Fitting a Nanobody to a DeoR-Type Protein, One Candidate at a Time

The target was an HTH deoR-type domain-containing protein from Erysipelotrichaceae, and the chain used may be only one domain of it. DeoR-type proteins are typically bacterial transcription regulators that bind DNA through a helix-turn-helix.

Target sequence: MLTEERHQKLLNLVNTNQTVSTQELVDHLDTSESTLRRDLLELESKGLLWRIRGGAKARNIAGMNDNDSRVSARRTHNAPEKKKMAEFASQLIEPGDTVYIDGGTSTEFLIEQIQQKDAFYITNAIFHANKLAAKGFSVSLVGGQYKGVTETIIGEEACEFLGKYNFSIGFFGTNGVSQSGFTTPDISEGMLKRKAISRCQKSYVLADPSKFHLQQRVTFANPEDCTVITTKSADDLEGVIDMIALDKQQRKPA

The site lay well away from the start of that chain. It centered on a helix running from Ile187 to Arg199, followed by Cys200 and Gln201, then a strand with Lys202 and Ser203. Beside these sat Val218 and Thr219, the loop from Asn222 to Cys226, and Val240. The surface was mixed: positive charge at Arg194, Lys195, Arg199 and Lys202, negative charge at Glu224 and Asp225, and greasy patches around Ile187, Met191 and Val218.

The binder was a nanobody, numbered straight along its chain.

Starting nanobody: QVQLQESGGGLVQAGGSLRLSCAASGTISFINRMGWYRQAPGKERELVASIKGLGQIKYADSVKGRFTISRDNAKNTVYLQMNSLKPEDTAVYYCAVREISDNIYEEDEYYWGQGTQVTVSS

The two are predicted to dock like this:
């Protein structure tokens, strides 16, 4: 495994779980403890995580002082893949669609790519609603409890709001894709994702390969409920989850 | 409560075609996914095809290219067009409707039809 690939997987584990032990990292990454200690030193020096006794902790500082490495590191690590997935996803929106757009960084790239003004957009994310409105699109913001850390609307009233809609198409982020389905660490976010997906005729999950074979605390959708838009698929997941792998659609040799 | 009425089964020669239909009635707030399963004697029930709304479709590998699922939402009816039938397609075909629970801790509700026999002779 290349050092860059190992660092990305390490960061994904830390950011997904908030806190991970060195032993959990050894077991998951199939590498030595000494290698991981060096990796953690390097990643901490770049401001991408905090080392703690026996493991690592996610940096919980939001992007408010984010002109520097934290925002750049998030966007740089996944930006080409997220842009490619977003460009494809934006082309799936047709005139007259009622579109649900989940919060998250992958769907932020989708918002940037959307050009269909004859569709009706609904989102639970403040950033997405603001951006869509600024682009001149018709947008409704889900009503409910405000979660300041993510700037999203969640909770029972938000689920009731979604129950009044029939979406022709929905776009979602995920924290994990496995043979058992789609997962996220937060139950309130999981409940909202599940409710929205149940109201969609078509559901797409934007997930780069760093999300594969991860299983978080809460399952919000079964394997057959959503189609994954990704750059490169995994053979074992293609057996149970419909996937659109965009690198297969490019005619370039490795 | 959902009630499912299947029709269109029967006996057909290998290479022939059949069209199954399944109409759903009763109290349904939102039908998320409808589909067809089959069970041959001595075997487990297996998915043949399913459709979510008018959109996402999944087929078993053994029927891809030969079977086509479609749905008429106005009639709450799902169809299975079966072409190029083979003796191994012989089974009881069951219509299924899946309602997805709003509660993460509750399992989804499945409603099954009584089944219709499809027999393909060589």
């Amino acid at each position: 495994m290349l050092t860059e690939e190992r660092h990305q997987k390490l960061l994904n584990l830390v950011n997904t779980n908030q806190t991970v032990s060195t032993q959990e990292l050894v077991d998951h990454l199939d590498t030595s403890e000494s290698t991981l200690r060096r990796d953690l030193l390097e990643l901490e020096s770049k401001g991408l995580l905090w080392r703690i006794r026996g493991g690592a902790k996610a940096r919980n500082i939001a992007g408010m002082n984010d002109n520097d490495s934290r925002v750049s590191a998030r966007r740089t690590h996944n930006a080409p893949e997220k842009k490619k997935m977003a460009e494809f996803a934006s082309q799936l929106i047709e005139p007259g669609d009622t579109v649900y757009i989940d919060g998250g960084t992958s769907t932020e790239f989708l918002i940037e790519q959307i050009q269909q003004k004859d569709a009706f957009y609904i989102t639970n994310a403040i950033f997405h609603a603001n951006k869509l409105a600024a682009k001149g699109f018709s947008v409704s913001l889900v009503g409910g409890q405000y979660k300041g850390v993510t700037e999203t609307i969640i909770g029972e009233e938000a689920c009731e709001f979604l129950g009044k809609y029939n979406f022709s198409i929905g776009f979602f982020g995920t924290n994990g894709v496995s043979q058992s389905g789609f997962t996220t660490p937060d139950i309130s976010e999981g409940m909202l994702k599940r409710k929205a997906i149940s109201r969609c005729q078509k559901s797409y999950v934007l997930a780069d390969p760093s999300k594969f074979h991860l299983q978080q605390r809460v399952t919000f959708a079964n394997p057959e409920d959503c189609t994954v838009i990704t750059t490169k698929s995994a053979d074992d997941l293609e057996g149970v989850i419909d996937m659109i792998a965009l690198d297969k659609q490019q005619r370039k040799p490795a | 409560q959902v009630q499912l009425q299947e029709s269109g089964g029967g006996l057909v020669q290998a290479g022939g075609s059949l069209r199954l239909s399944c109409a759903a009635s009763g109290t349904i707030s939102f039908i998320n996914r409808m589909g067809w399963y089959r069970q041959a004697p001595g075997k487990e029930r297996e998915l043949v095809a399913s459709i979510k709304g008018l959109g996402q479709i999944k087929y078993a590998d053994s029927v891809k290219g030969r079977f086509t699922i479609s749905r008429d939402n106005a009639k709450n009816t799902v169809y299975l067009q079966m072409n190029s039938l083979k003796p191994e397609d012989t089974a009881v075909y069951y219509c299924a409707v899946r309602e997805i629970s709003d509660n993460i801790y509750e399992e989804d509700e499945y409603y099954w039809g009584q089944g219709t026999q499809v027999t393909v002779s060589s």

In the starting model, CDR3 did much of the work. Its Arg98 paired with the target's Glu224 and Asp225, Asp102 with Lys195, and Asp108 with Arg194, while Ile104 sat among Gly190, Met191, Arg194 and Val218. CDR2 lay along Gln201 to Ser203, and CDR1 reached Ser198, Arg199 and Glu224.

Every structure here was computed, and every verdict on binding came from a model's rating of the predicted interface, not from an experiment. Each candidate was compared with the template, the best design so far, and replaced it only when the calculation favored the newcomer.

1. The first candidate carried Phe30Ile + Ser101Asn + Asp108Glu, and predicted affinity decreased sharply. In the template, Phe30 in CDR1 lay against the target's Arg199. In CDR3, the backbone of Ser101 hydrogen-bonded to Arg194, and Asp108 formed a salt bridge with that same arginine. The candidate had no dependable predicted pose, so its new contacts could not be read. Glutamate keeps aspartate's charge but is longer, which may have mattered; the trio cannot say.

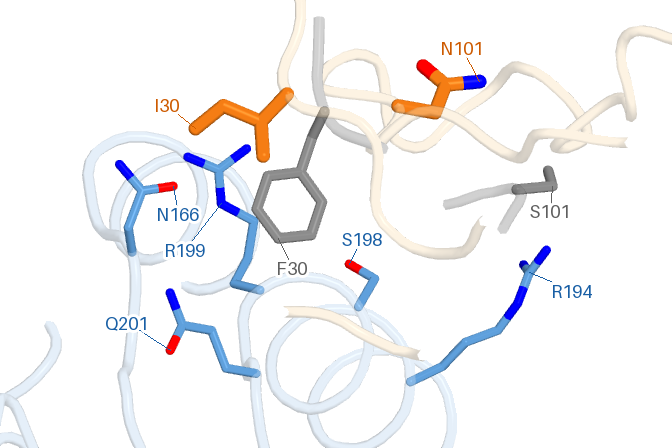
Phe30Ile and Ser101Asn near the target's Asn166, Arg194, Ser198, Arg199 and Gln201, with the old side chains gray, the new ones orange and the target's residues blue. Throughout, dashed lines are the polar contacts of just the one model drawn; a bond that most other predictions lack is treated as absent in the text.

2. Next came Phe30His + Arg98Asn + Asp102Glu, a set strongly disfavored by the calculation. Arg98, in CDR3, had bridged the target's Glu224 and Asp225, and Asp102 had paired with Lys195; Phe30 again started against Arg199. The model did not settle on a trustworthy placement. Asparagine has no charge to offer two acids, a likely part of the loss, though the three changes were never separated here.

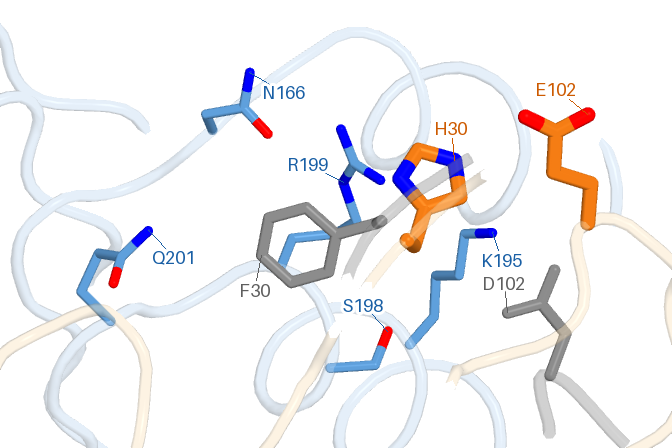
Asp102Glu and Phe30His, laid onto the earlier design's pose, with the target's Asn166, Lys195, Ser198, Arg199 and Gln201.

3. The third candidate combined Gln56Asn + Lys58Leu + Ile100Phe, and predicted affinity increased, so it became the new template. In CDR2, Asn56 kept its predecessor's hydrogen bonds to the backbone of Ser203 and to Thr227, and touched Asp225 as well as Lys202. Leu58 gave up a salt bridge with Asp242 and rested on Val240 instead, greasy against greasy. In CDR3, Ile100 had met only Ser198; Phe100 also reached Arg194, Ile197 and Asp225, plausibly because its ring is larger. Two hydrogen bonds, from Asn32 and Lys52, disappeared. The gain belonged to the set, with no single replacement isolated.

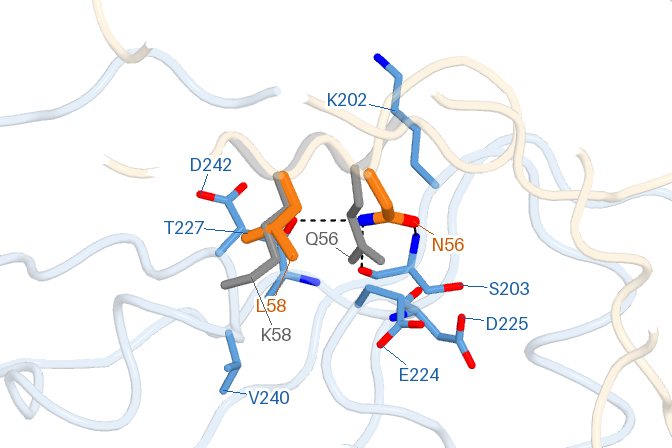
Gln56Asn and Lys58Leu, with the old binder laid onto the new pose, near the target's Lys202, Ser203, Glu224, Asp225, Thr227, Val240 and Asp242.

4. On this template, Ile31Val + Asp102His + Ile104Asn was predicted to be very harmful. Ile31, in CDR1, had nestled against the target's Ser198 to Gln201. Asp102 had held Lys195, and Ile104 had filled a largely greasy spot formed by Gly190, Met191, Arg194, Val218 and Phe220. No reliable pose emerged. Polar asparagine is a poor match for that last spot, which may explain some of the damage, but the other two changes share the suspicion.

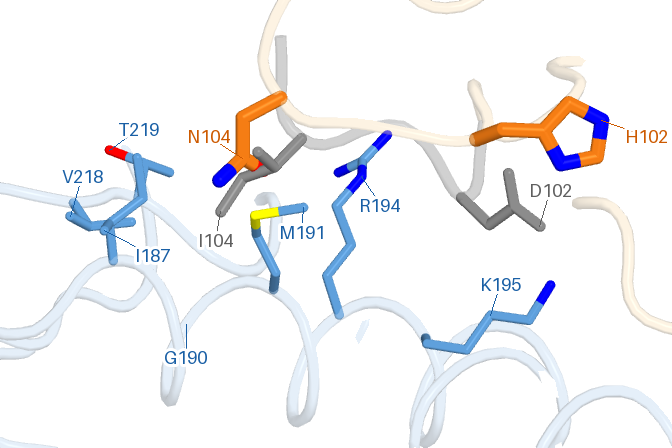
Ile104Asn and Asp102His, with the target's Ile187, Gly190, Met191, Arg194, Lys195, Val218 and Thr219.

5. Gly53Pro + Gly55Pro + Asn103Ile followed, and predicted affinity fell steeply. All three residues had made only light contact: Gly53 and Gly55, in CDR2, near the target's Gln201, with Gly55 also near Lys202, and Asn103, in CDR3, near Arg194. The candidate's pose was too uncertain to interpret. Proline is bulkier than glycine, so crowding in the CDR2 loop is a reasonable suspicion, no more.

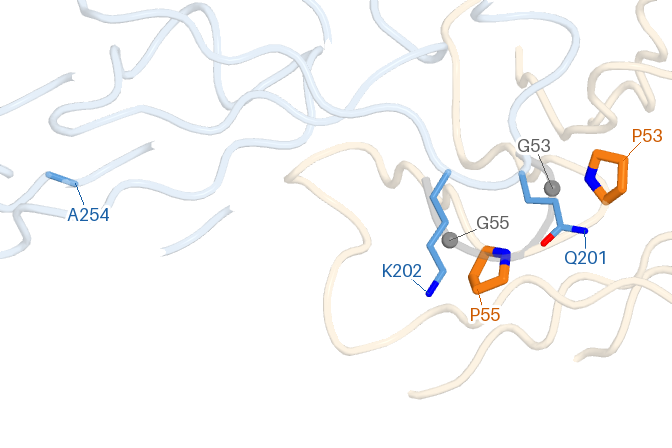
Gly55Pro and Gly53Pro, with the target's Gln201, Lys202 and Ala254.

6. The trio Asn56Tyr + Arg98Ile + Tyr110His was heavily disfavored by the calculation. Asn56 had supplied the hydrogen bonds to Ser203 and Thr227 described earlier. Arg98 now lay against the target's Asn222 and paired with Glu224, while Tyr110, late in CDR3, had no steady target contact to lose. The new arrangement could not be modelled with confidence. Uncharged isoleucine cannot replace arginine's pairing with an acid, a probable but unproven contributor.

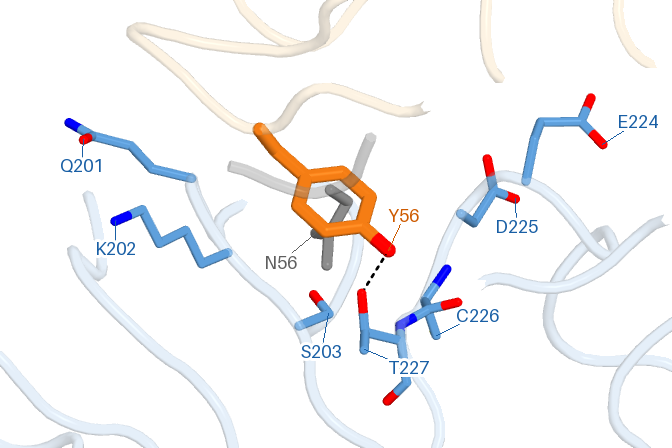
Asn56Tyr, with the target's Gln201, Lys202, Ser203, Glu224, Asp225, Cys226 and Thr227.

7. Gly53Leu + Arg98Phe + Tyr105Asp fared no better: it was predicted to be very harmful. Gly53 had brushed the target's Gln201, Arg98 had paired with Glu224, and Tyr105, in CDR3, had lightly touched Ile187. Again the predicted pose was unreliable. Phenylalanine is aromatic but carries no charge for Glu224, which may have hurt, yet the combination hid each residue's share.

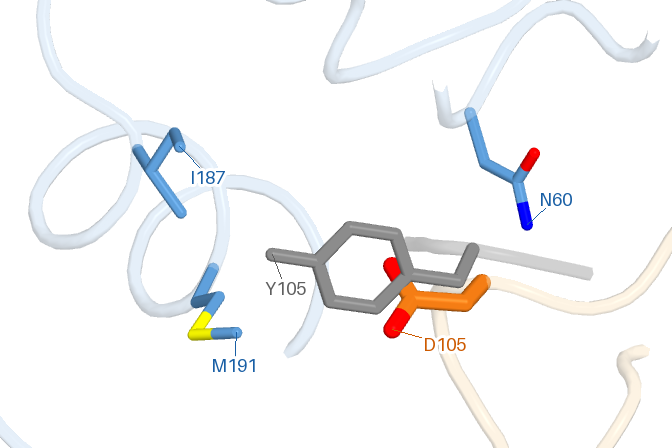
Tyr105Asp, laid onto the earlier design's pose, with the target's Asn60, Ile187 and Met191.

8. Phe30Ser + Asn56Gln + Tyr105Phe came out as harmless, with predicted affinity essentially unchanged, and the template stayed. Phe30 had rested on the target's Asn166; Ser30 instead hydrogen-bonded to Gln201. Gln56 kept the bonds to Ser203 and Thr227 but lost contact with Asp225. Phe105 still met Ile187, as expected of another aromatic ring. The contacts did not reveal whether small gains and losses had cancelled out.

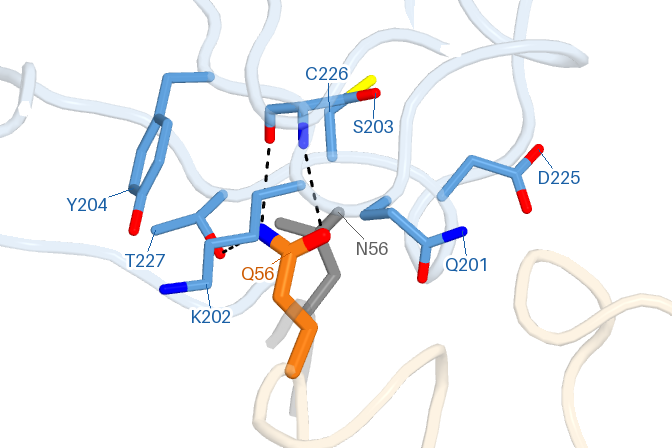
Asn56Gln, with the target's Gln201, Lys202, Ser203, Tyr204, Asp225, Cys226 and Thr227.

9. Tyr105Asp was then tested alone, and predicted affinity decreased, though less drastically than when it came with Gly53Leu and Arg98Phe. Tyr105's light touch on the target's Ile187 vanished, and Asp105 found no steady partner. A charged side chain is a poor neighbor for a greasy isoleucine, the likeliest reason. Lys52 regained a hydrogen bond to the backbone of Asp225, but the calculation still favored the template.

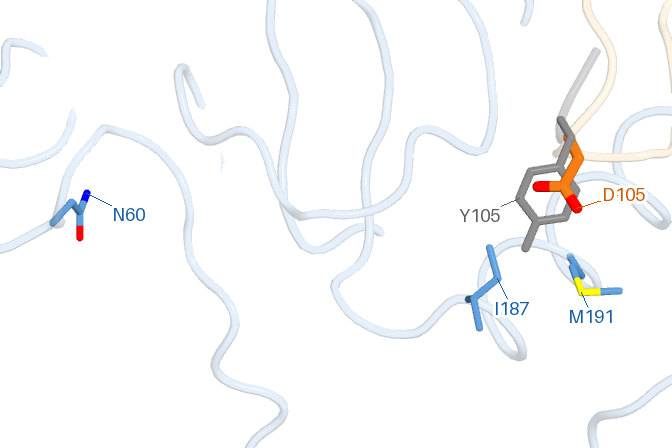
Tyr105Asp, with the target's Asn60, Ile187 and Met191.

10. Arg98Asn + Asn103Val + Glu107Lys proved strongly disfavored. Arg98 had again been the residue paired with the target's Glu224; Asn103 had only grazed Arg194, and Glu107, also in CDR3, had no steady contact. The pose was not dependable. Losing arginine's charge opposite Glu224 is the simplest partial explanation, although Glu107Lys also reversed a charge within the same loop.

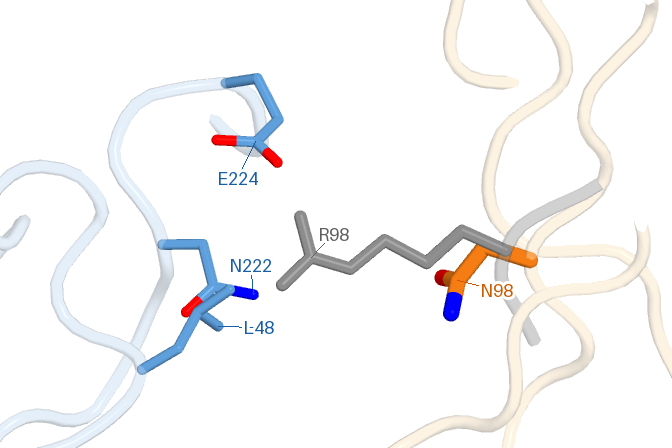
Arg98Asn, laid onto the earlier design's pose, with the target's Leu48, Asn222 and Glu224.

11. With Leu54Val + Arg98Tyr + Tyr105Ser, predicted affinity dropped a long way. Leu54, in CDR2, had joined the target's Gln201 backbone to backbone, a contact that does not depend directly on its side chain. Arg98 and Tyr105 had held Glu224 and brushed Ile187. No trustworthy pose remained to compare. Tyrosine is polar but uncharged, so it could not restore the lost salt bridge; how much that cost remained unresolved.

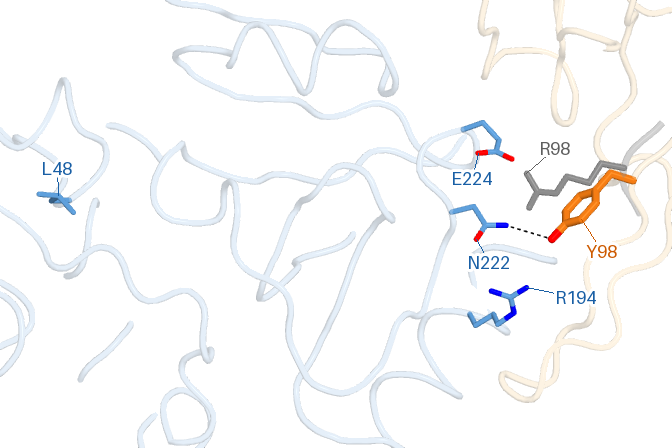
Arg98Tyr, with the target's Leu48, Arg194, Asn222 and Glu224.

12. Ile104Arg, a lone replacement, was predicted to be severely harmful. Ile104 had sat deep in CDR3's contact with Gly190, Met191, Arg194, Val218 and Phe220 of the target. Arginine put a long, positively charged side chain into a mostly greasy spot beside another arginine, and the model lost any confident placement. Because nothing else changed, the loss could be assigned to this position.

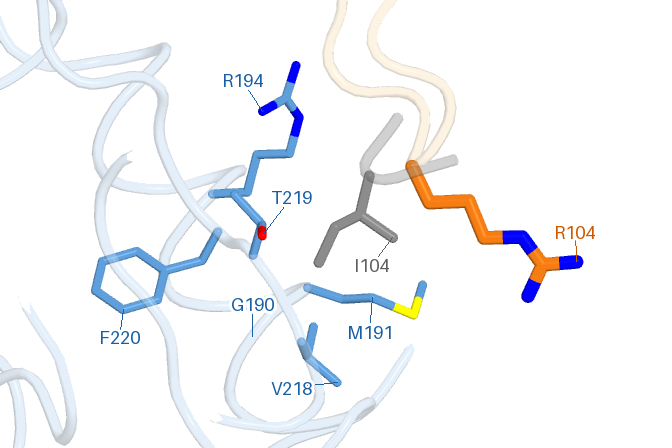
Ile104Arg, with the target's Gly190, Met191, Arg194, Val218, Thr219 and Phe220.

13. Tyr105Asn, also alone, was disfavored by the calculation. Like Asp105, Asn105 had no steady contact with the target, and the touch on Ile187 was gone. Arg98 settled against Glu224, without making up the difference. Asparagine is uncharged, so charge alone could not account for both losses; a small polar side chain in place of a large aromatic one fits both.

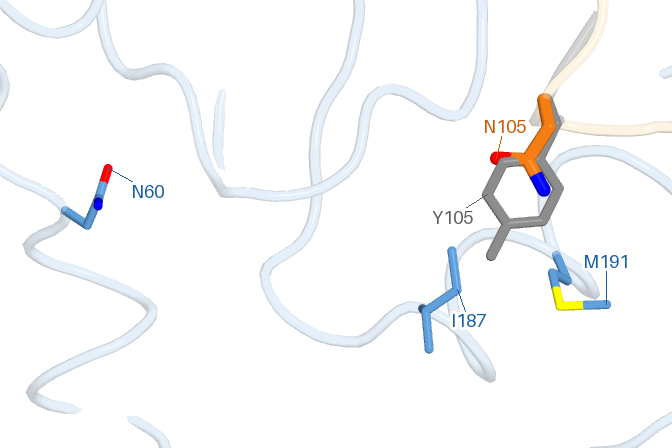
Tyr105Asn, with the target's Asn60, Ile187 and Met191.

14. Phe30Ser returned by itself, and predicted affinity increased by a large margin, making it the new template. Where Phe30 had lain against the target's Asn166, Ser30 hydrogen-bonded to it, a sensible pairing of polar groups. Gly55 gained a backbone-to-backbone hydrogen bond with Gln201. Yet Phe100 lost its contacts with Arg194 and Ile197, and Asp108 lost a hydrogen bond to Asn222, so the contact changes did not fully explain so large a gain. Nor did they show why the same serine had brought no net benefit alongside Asn56Gln and Tyr105Phe.

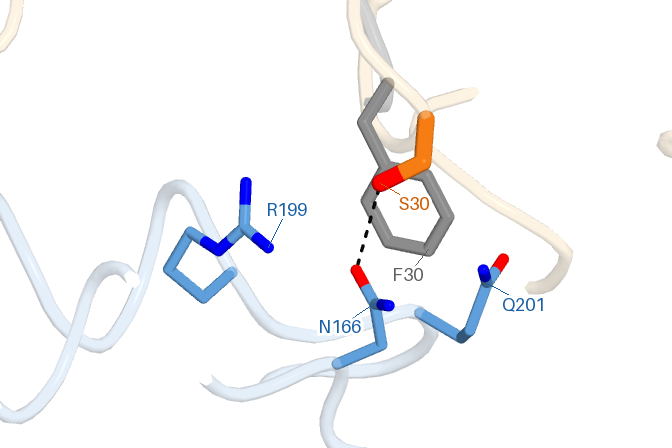
Phe30Ser, with the target's Asn166, Arg199 and Gln201.

15. Gly55Ala + Phe100Trp + Tyr105Thr was strongly disfavored. Trp100 touched the target's Arg194, Ile197, Ser198 and Asp225, more than Phe100 had. Ala55 met Lys202 but lost the backbone bond to Gln201, and Thr105 turned to Leu43 and Lys46, far from Ile187 in the sequence. The hydrogen bonds from Ser30 to Asn166 and from Leu54's backbone to Gln201 also went. More contact at one position evidently did not secure a better prediction, and the cause could not be pinned to one replacement.

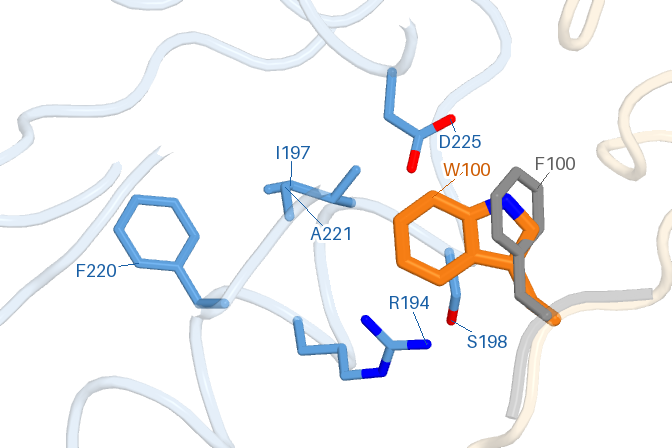
Phe100Trp, with the old binder laid onto the new pose, near the target's Arg194, Ile197, Ser198, Phe220, Ala221 and Asp225.

16. Phe100Leu + Ser101Asn + Asp108Trp was predicted to be very harmful. Phe100 had rested on the target's Ser198 and Asp225, Ser101's backbone had bonded to Arg194, and Asp108 had formed a salt bridge with Arg194. The candidate's pose could not be trusted. Tryptophan lacks the negative charge that suited Arg194, a likely factor among three.

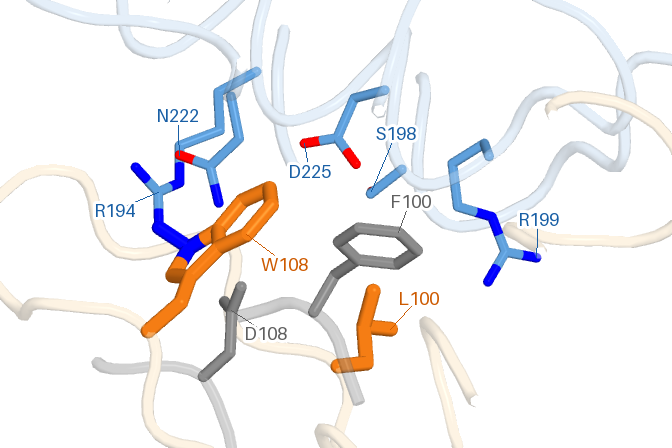
Asp108Trp and Phe100Leu, with the target's Arg194, Ser198, Arg199, Asn222 and Asp225.

The best design overall was therefore the template from candidate 14, carrying Phe30Ser + Gln56Asn + Lys58Leu + Ile100Phe. The calculation favored it strongly over the starting nanobody, with moderate confidence in its interface.

Final nanobody: QVQLQESGGGLVQAGGSLRLSCAASGTISSINRMGWYRQAPGKERELVASIKGLGNILYADSVKGRFTISRDNAKNTVYLQMNSLKPEDTAVYYCAVREFSDNIYEEDEYYWGQGTQVTVSS

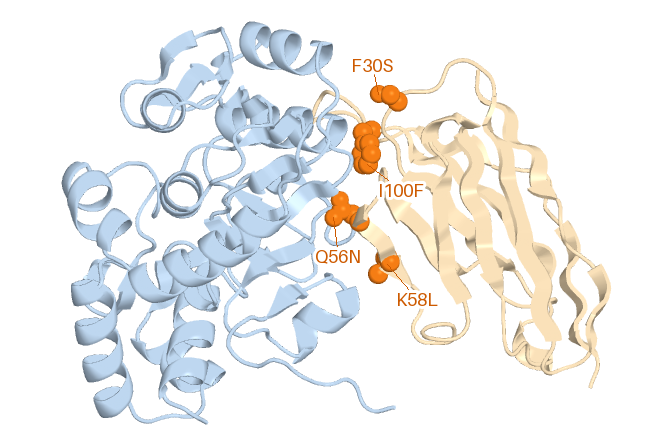
The whole final complex, with the target pale blue, the binder pale orange, and the side chains that differ from the start shown as orange spheres.

What did this target want, as far as the predictions showed? The clearest lessons came from single replacements. Position 104 favored a greasy side chain among Gly190, Met191, Arg194 and Val218, and arginine there was to be avoided. Position 105 favored tyrosine over aspartate or asparagine; phenylalanine was tolerated in a neutral set. Position 30 favored serine, small and polar, near Asn166.

Other lessons carried more doubt, because the edits came together. Arg98 faced Glu224 and Asp225, and every set that removed its charge lost. Asp102 and Asp108 faced Lys195 and Arg194; sets changing either one lost, even when glutamate kept the charge. Asn56, Leu58 and Phe100 entered as a favored trio, while later sets with tryptophan or leucine at 100 failed. In CDR2, Gly53, Leu54 and Gly55 lay along Gln201, and the predictions favored leaving them alone. Arg33 and Lys52, never varied, held the Glu224 and Asp225 loop and the backbone near Ile197. In short, the predictions favored a greasy anchor at 104, charges matched to their opposites around it, and a compact CDR2 against Gln201.